# Fitting a nanobody to ribosomal protein L16

The surface this nanobody covers on ribosomal protein L16 from Chlamydomonadales includes an exposed strand edge, a nearby arginine and a loop bearing a proline.

Target: MGINNIIMPNTTQLKYGLYGIRALGGRRVAANTIEAVRRTLRRKIKKTARLWVRIAATVPVTRKPLGIRMGKGKGAIDFYATPVRPGQIIFEMDRVPRKVAMQALQAAQYKFPIKLGFVEWS

Starting nanobody: EVQLVESGGGLVQAGGSLRLSCAASGFTVSSNLMTWYRQAPGKEREWVAAITIFGSTFYADSVKGRFTISRDNSKNTVYLQMNSLKPEDTAVYYCNVLVRLGRGWYKDYWGQGTQVTVSS

Co-folded model of the target and the binder:
Amino acid sequence: MGINNIIMPNTTQLKYGLYGIRALGGRRVAANTIEAVRRTLRRKIKKTARLWVRIAATVPVTRKPLGIRMGKGKGAIDFYATPVRPGQIIFEMDRVPRKVAMQALQAAQYKFPIKLGFVEWS
Amino acid sequence: EVQLVESGGGLVQAGGSLRLSCAASGFTVSSNLMTWYRQAPGKEREWVAAITIFGSTFYADSVKGRFTISRDNSKNTVYLQMNSLKPEDTAVYYCNVLVRLGRGWYKDYWGQGTQVTVSS
């Protein structure tokens, strides 16, 4: 009787923790932004809490040195980034009260360039 | 209560087109992030396309240029226009919404899916 036996994965659902922080829009996000948010979350939750980073900034972004004209190949790598898509889970956490996790999300929102949403395992 | 009902799936030959619909109730499609996913047998569910509350659209590289997500707010319905279909597009297509339950707090809701089969 079950035509719905297929398990729903995965990258838009929690994989590790009870709580998640999910992007509500899309854009490219730099590695140092992800790290700044990670540090903010870690500061808000206690050392006993577990925190997972679900994205990695592996795409190099290049820049042209000042004084070099447009139109020639790539410049040196300036920073790393990753495209973030709407609905993507960015961080997960557990072993923290829900209220504290939500407060951590609110603090993280100030540093993240896309609106974030708090989700819990369901 | 939140409900999503997908329709419009079926059998189509390669190169053909289908339009999927996701009729929504219990929330307003224009006020929530709406997303299409698909799942082929034996594979993980794959993100396909999304439309944000501001109307911005996003697509997976595998469907960009062939699929178009849209919505009709008067019918509270989201669509996925699928053109130039390939056998690789064969899957169950699911509609998803991320509904706001409170300040900053969201929950996923899913439809039951609609089968799309593309024959060569």
């Amino acid at each position: 009787m079950g035509i719905n036996n297929i398990i729903m994965p995965n990258t838009t659902q929690l994989k590790y923790g009870l709580y998640g922080i999910r992007a509500l829009g899309g854009r490219r996000v730099a590695a140092n932004t992800i790290e700044a948010v990670r540090r903010t979350l870690r500061r808000k939750i206690k050392k006993t809490a577990r925190l997972w980073v679900r994205i990695a900034a592996t795409v190099p972004v290049t820049r042209k040195p000042l004084g070099i004209r447009m139109g020639k190949g790539k410049g040196a790598i300036d920073f790393y980034a990753t495209p973030v898509r709407p609905g993507q889970i960015i961080f997960e956490m557990d072993r923290v009260p829900r209220k504290v996790a939500m407060q951590a999300l609110q603090a993280a929102q100030y540093k993240f360039p896309i609106k974030l949403g708090f989700v819990e395992w369901s | 209560e939140v409900q999503l009902v997908e329709s419009g799936g079926g059998l189509v030959q390669a190169g053909g087109s289908l339009r999927l619909s996701c009729a929504a109730s219990g929330f307003t499609v224009s006020s929530n992030l709406m997303t299409w996913y698909r799942q082929a047998p034996g594979k993980e569910r794959e993100w396909v396309a999304a439309i944000t509350i501001f109307g911005s659209t996003f697509y997976a590289d595998s469907v960009k240029g062939r699929f178009t997500i849209s919505r009709d707010n008067s019918k509270n319905t989201v669509y996925l226009q699928m053109n130039s279909l390939k056998p690789e597009d064969t899957a169950v297509y699911y509609c998803n919404v991320l509904v706001r339950l409170g300040r900053g707090w969201y929950k996923d809701y899913w439809g039951q899916g609609t089968q799309v089969t593309v024959s060569s």

Every structure and binding outcome here is computed, not measured. Numbering runs sequentially along each chain, without an antibody scheme, and edited residues always belong to the binder.

## Trial 1: L33->F, F58->K, L98->F

L33 in CDR1 and F58 in CDR2 rest on target P86, with F58 also meeting target G26. L98 in CDR3 lies against target R22. What do these edits do to affinity?

Prediction: They lower it sharply. No reliable bound arrangement emerges, perhaps because the new rings crowd spaces suited to leucine.

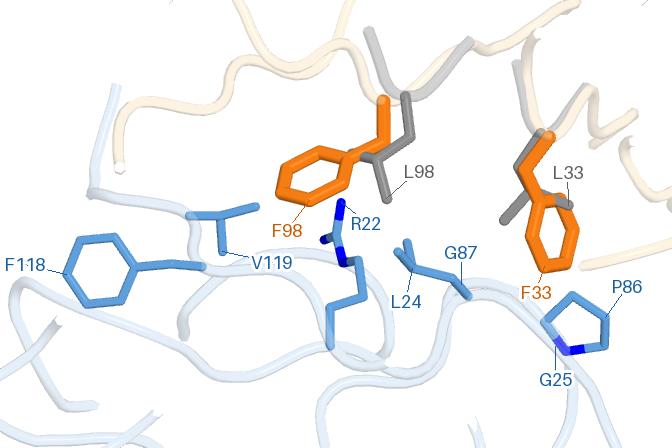
L33->F and L98->F overlaid on the earlier pose near target P86 and R22, with old side chains gray, new ones orange and target residues blue. Throughout, dashed lines are the polar contacts of just the one model drawn; the description keeps to bonds found in a majority of the models.

## Trial 2: L98->D, Y106->F

L98 touches target R22, while Y106 in CDR3 covers target L24 and G117 and pairs backbones with target F118. How does complex formation respond?

Prediction: It is strongly disfavoured, with no convincing placement. Aspartate might attract arginine, but may be a poor substitute for leucine's nonpolar surface.

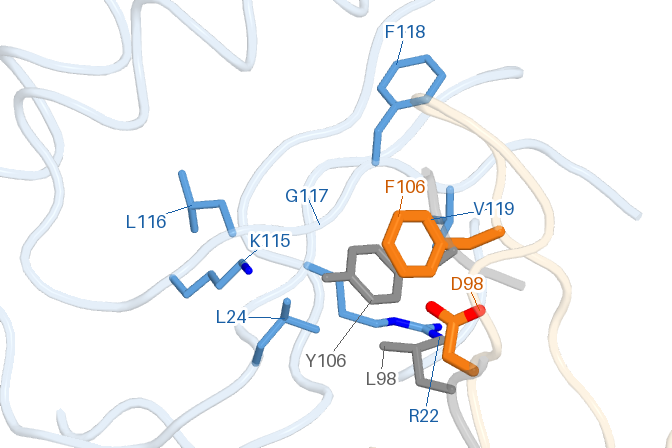
L98->D and Y106->F overlaid on the earlier pose near target R22, L24 and F118.

## Trial 3: L33->R, T52->S, L98->I

L33 and CDR2's T52 both meet target P86, and L98 meets target R22. Does this variant outperform the starting design?

Prediction: No, it falls far short, and its position is uncertain. A charge and a lost methyl group could spoil the fit around the proline.

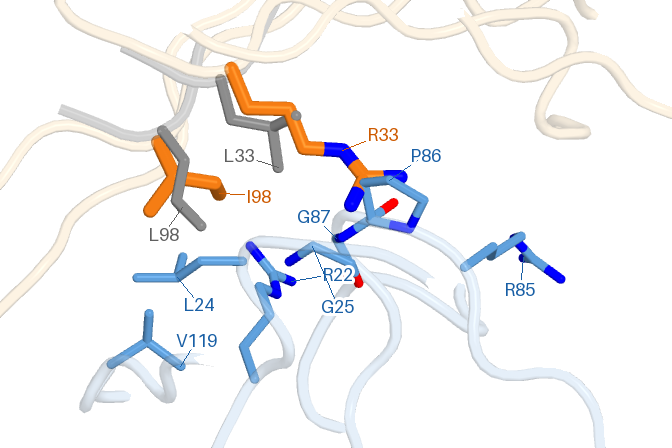
L33->R and L98->I overlaid on the earlier pose near target P86 and R22.

## Trial 4: L98->I, W105->I

Suppose isoleucine replaces both L98, beside target R22, and CDR3's W105, against target R98, F118 and E120. What happens to binding?

Prediction: It decreases greatly, leaving no dependable complex. Either the altered branching or the missing ring could be responsible.

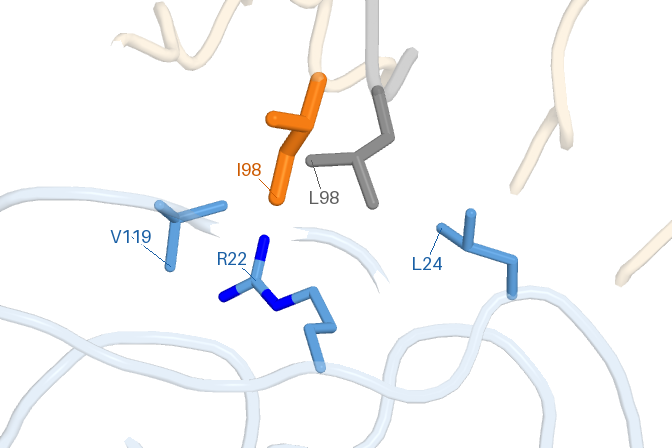
L98->I overlaid on the earlier pose near target R22, L24 and V119.

## Trial 5: T52->F, L98->E, D108->I

T52 touches target P86. L98 leans on target R22, which forms a salt bridge with CDR3's D108. Is binding preserved, improved or reduced?

Prediction: Greatly reduced, with no settled pose. Moving the acid to position 98 may sacrifice both existing holds on the arginine.

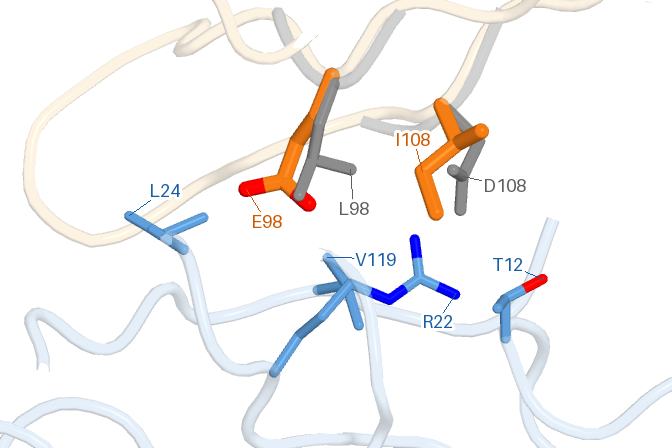
L98->E and D108->I overlaid on the earlier pose near target T12 and R22.

## Trial 6: F58->W, G104->I

F58 covers target G26 and P86, while G104 in CDR3 offers only a backbone hydrogen bond to target F118. Is this variant a downgrade?

Prediction: No, an upgrade, and both edits carry forward. I104 keeps that bond and nestles among target M102, L105, Q106 and F118, while W58 touches the same partners as before. Filling this largely nonpolar patch probably outweighs two costs: binder W47 loses its hydrogen bond to target P86, and binder R100 nears the similarly charged target K115.

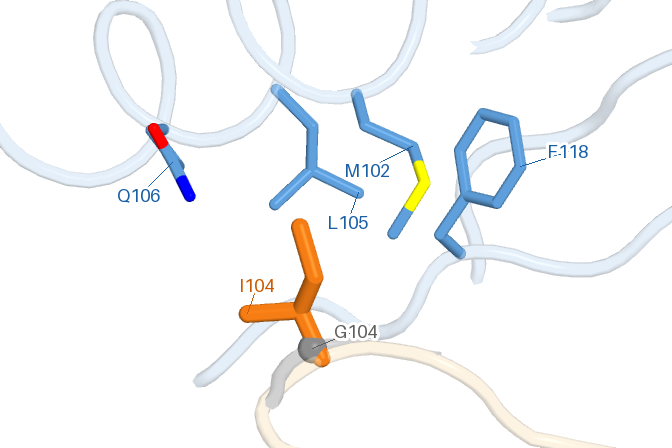
G104->I beside target M102, L105, Q106 and F118.

## Trial 7: L98->M, R100->K, D108->Y

L98 touches target R22, CDR3's R100 sits near target K115, and D108 contacts target T11 and R22. What do these edits do to affinity?

Prediction: They lower it steeply, and the binder cannot be placed reliably. Tyrosine cannot form a salt bridge, which plausibly contributes.

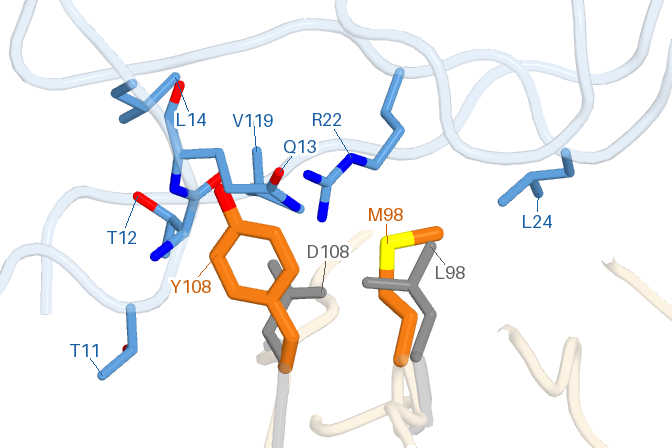
L98->M and D108->Y overlaid on the earlier pose near target T11 and R22.

## Trial 8: L33->I, I104->L, Y106->S

L33 meets target P86, I104 fills the patch around target M102, and Y106 covers target L24 and G117. How does complex formation fare?

Prediction: It is heavily disfavoured, without a trustworthy pose. Losing the tyrosine ring is a likely cost, though the subtler shape changes may matter too.

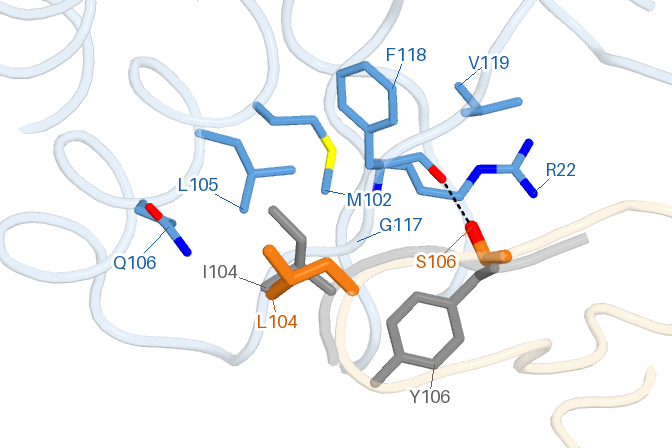
I104->L and Y106->S near target M102, G117 and F118.

## Trial 9: W58->F, W105->Y, Y106->F

W58 lies on target G26 and P86, W105 on target F118, and Y106 on target L24 and G117. Do different rings outperform the best design so far?

Prediction: No, they perform alike and are not kept. F58 and F106 retain those contacts, and Y105 adds target E120. The hydroxyl at 106 seems dispensable, which casts suspicion on L98->D in trial 2.

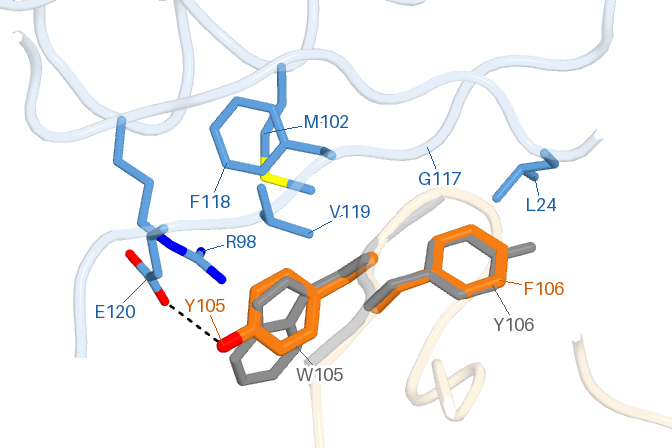
W105->Y and Y106->F beside target L24, F118 and E120.

## Trial 10: F54->E, W105->Y, D108->E

F54 in CDR2 has no lasting contact, W105 touches target F118, and D108 meets target T11 and R22. If we make these edits, what happens to binding?

Prediction: It increases, and all three carry forward. Y105 stays on target F118 and hydrogen-bonds to target E120. The longer E108 keeps the salt bridge and hydrogen-bonds to target Q13. Binder W47 regains its bond, while E54 remains unengaged. The added polar contacts probably help, although no edit is isolated.

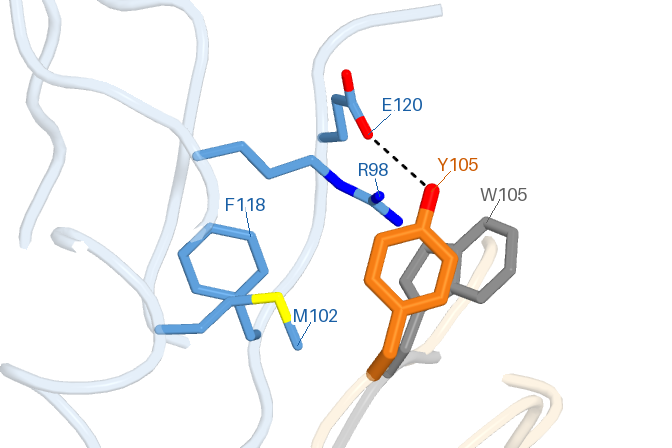
W105->Y beside target F118 and E120.

## Trial 11: L33->W, A50->S, I104->V

L33 and CDR2's A50 flank target P86, and I104 reaches the target helix bearing M102. Is binding preserved, improved or reduced?

Prediction: Much reduced. The binder shifts, W33 moves to target I7, and S50 holds nothing steadily. V104 keeps its backbone bond but trades the helix for target L24. Tryptophan may be too bulky beside the proline.

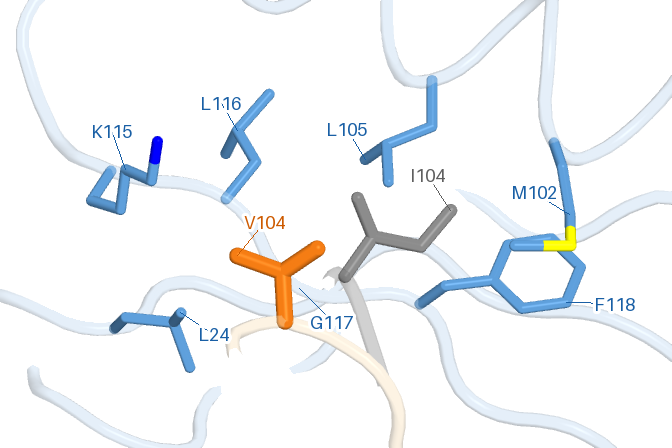
I104->V near target L24, M102 and F118.

## Trial 12: W58->F, I104->G, E108->D

These edits restore starting residues where W58 meets target G26 and P86, I104 meets the target helix, and E108 meets target Q13 and R22. Is that a downgrade?

Prediction: Yes, a downgrade. F58 keeps its partners, but G104 loses the helix and D108 loses target Q13. Since trial 9 tolerates F58, those losses are the likelier causes.

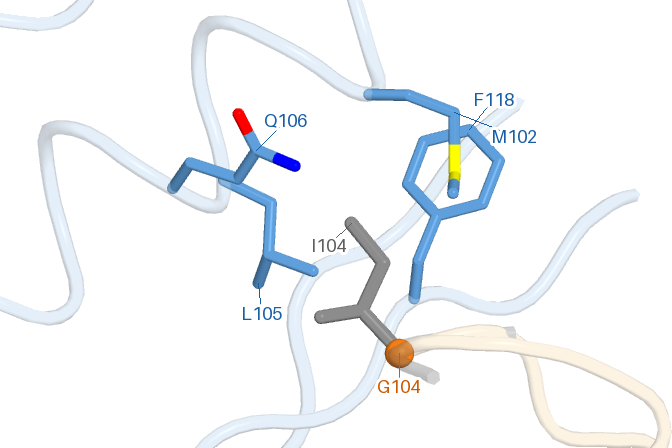
I104->G beside target M102, L105, Q106 and F118.

## Trial 13: L33->F, L98->F, Y106->N

L33 rests on target P86, L98 on target R22, and Y106 on target L24 and G117. What do these edits do to affinity?

Prediction: They lower it severely, and no credible complex forms. The two phenylalanines recur from trial 1, so asparagine need not be the cause.

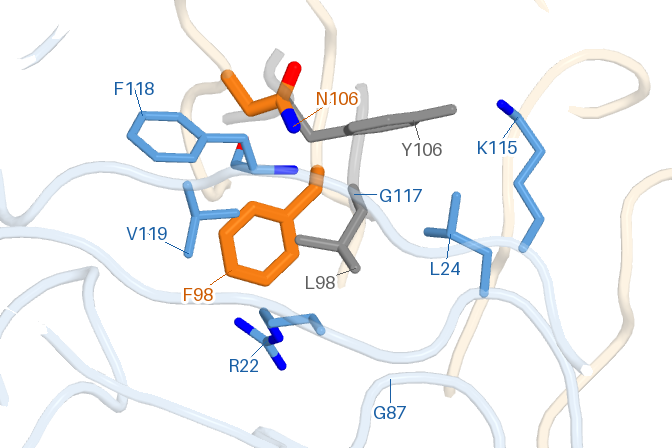
L98->F and Y106->N overlaid on the earlier pose near target R22, L24 and G117.

## Trial 14: L98->M, Y105->F

L98 touches target R22, while Y105 lies on target F118 and hydrogen-bonds to target E120. What do you expect for complex formation?

Prediction: It is strongly disfavoured. M98 adds target L24 and V119, and F105 moves to target M102, but binder I104 and Y106 lose their backbone bonds to target F118. Extra side-chain contact apparently cannot replace that strand pairing.

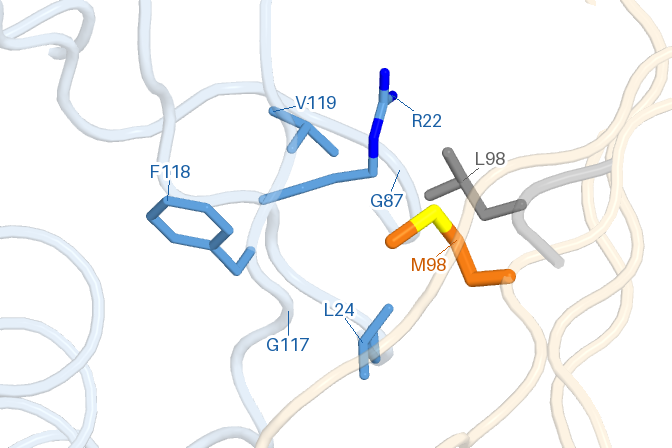
L98->M beside target R22, L24 and V119.

## Trial 15: N96->H, I104->Y, Y105->V

N96 in CDR3 grazes target Q13, I104 spans the target helix and F118, and Y105 contacts target F118 and E120. Does this variant outperform the best design so far?

Prediction: No, it underperforms badly. H96 only brushes target R22. Y104 keeps its backbone bond but stops nestling against target M102 and F118, and V105 touches only target M102. Both replacements probably fit the strand edge less well.

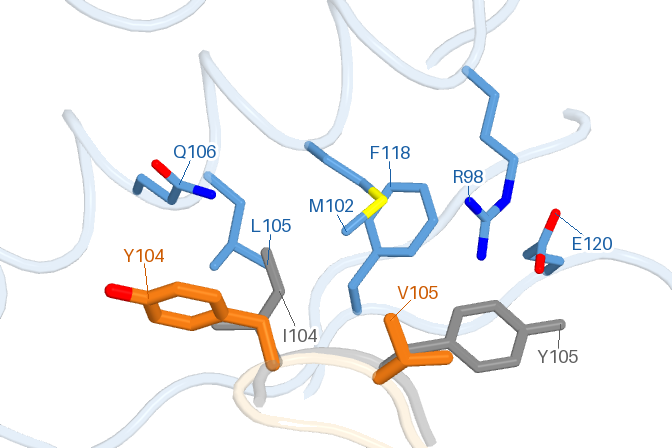
I104->Y and Y105->V near target M102, F118 and E120.

## Trial 16: L33->I, A50->L, T52->L

L33, A50 and T52 together cradle target P86. If we change all three, what happens to binding?

Prediction: It drops sharply, with no clear docking position. The larger leucines may overfill the cradle, suggesting that nonpolar character alone is insufficient.

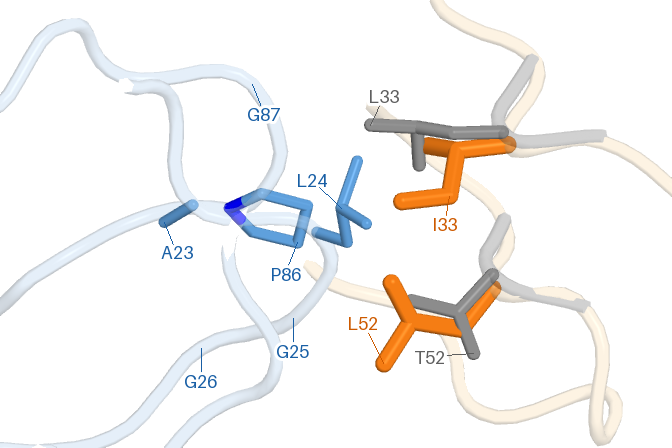
L33->I and T52->L overlaid on the earlier pose near target G26 and P86.

## Trial 17: S31->R, E54->D

Neither S31 in CDR1 nor E54 in CDR2 touches the target consistently. Is binding preserved, improved or reduced?

Prediction: Preserved, and the edits are not kept. Neither replacement finds a stable partner, which probably explains the tolerance.

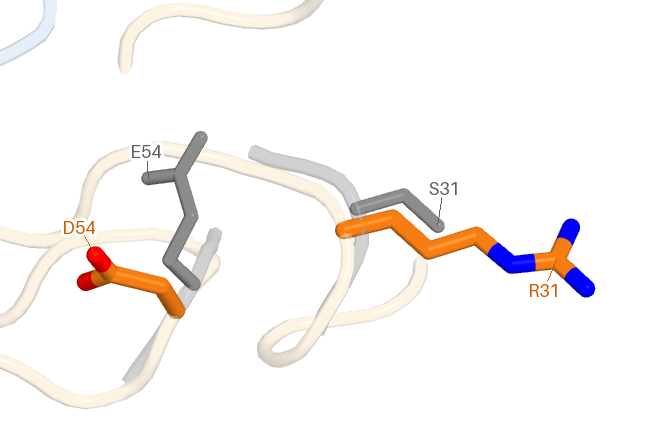
S31->R and E54->D, with no target residue near enough to draw.

## Trial 18: N96->E, E108->Y

N96 skims target Q13, while E108 hydrogen-bonds to it and pairs with target R22. Should we call this variant a downgrade?

Prediction: Yes, a downgrade. E96 takes over the salt bridge, binder Y37 hydrogen-bonds to target R22, and Y108 engages target T12 and S122. These contacts do not readily explain the decline.

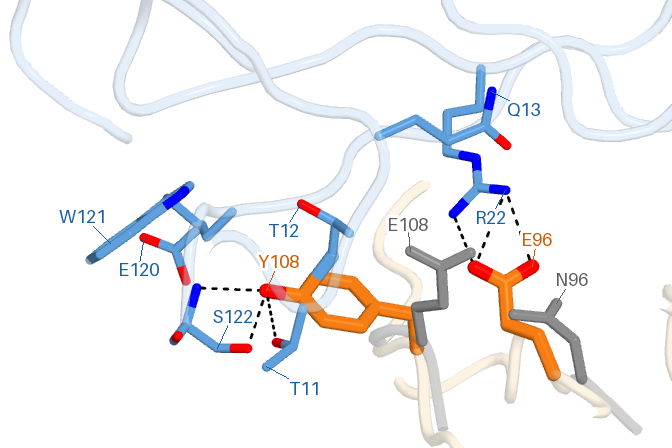
N96->E and E108->Y near target Q13, R22 and S122.

## The resulting design

The best design comes from trial 10 and carries F54->E, F58->W, G104->I, W105->Y and D108->E. It is predicted to bind far better than the start, through a confidently modelled interface.

Final nanobody: EVQLVESGGGLVQAGGSLRLSCAASGFTVSSNLMTWYRQAPGKEREWVAAITIEGSTWYADSVKGRFTISRDNSKNTVYLQMNSLKPEDTAVYYCNVLVRLGRIYYKEYWGQGTQVTVSS

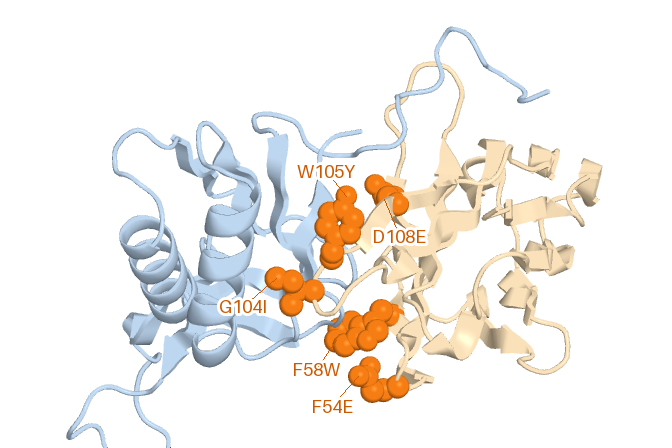
The whole final complex, with the target pale blue, the binder pale orange and side chains that differ from the start as orange spheres.

## What this target wants

The predictions favor a CDR3 whose backbone at positions 104 and 106 pairs with target F118. Along it, they favor isoleucine at 104 against the target helix, tyrosine at 105 reaching target E120, and an aromatic ring at 106. Target R22 is best served by binder L98 and an acid at 108, where glutamate also reaches target Q13. Around target P86, they favor binder L33, A50 and T52 with an aromatic residue at 58, supported by framework W47.

Every variant altering binder L33 or L98 is predicted to bind far worse, though neither is ever edited alone. The predictions therefore favor keeping both leucines and avoiding edits that crowd the proline, strip the side chain from 104 or disturb the strand pairing.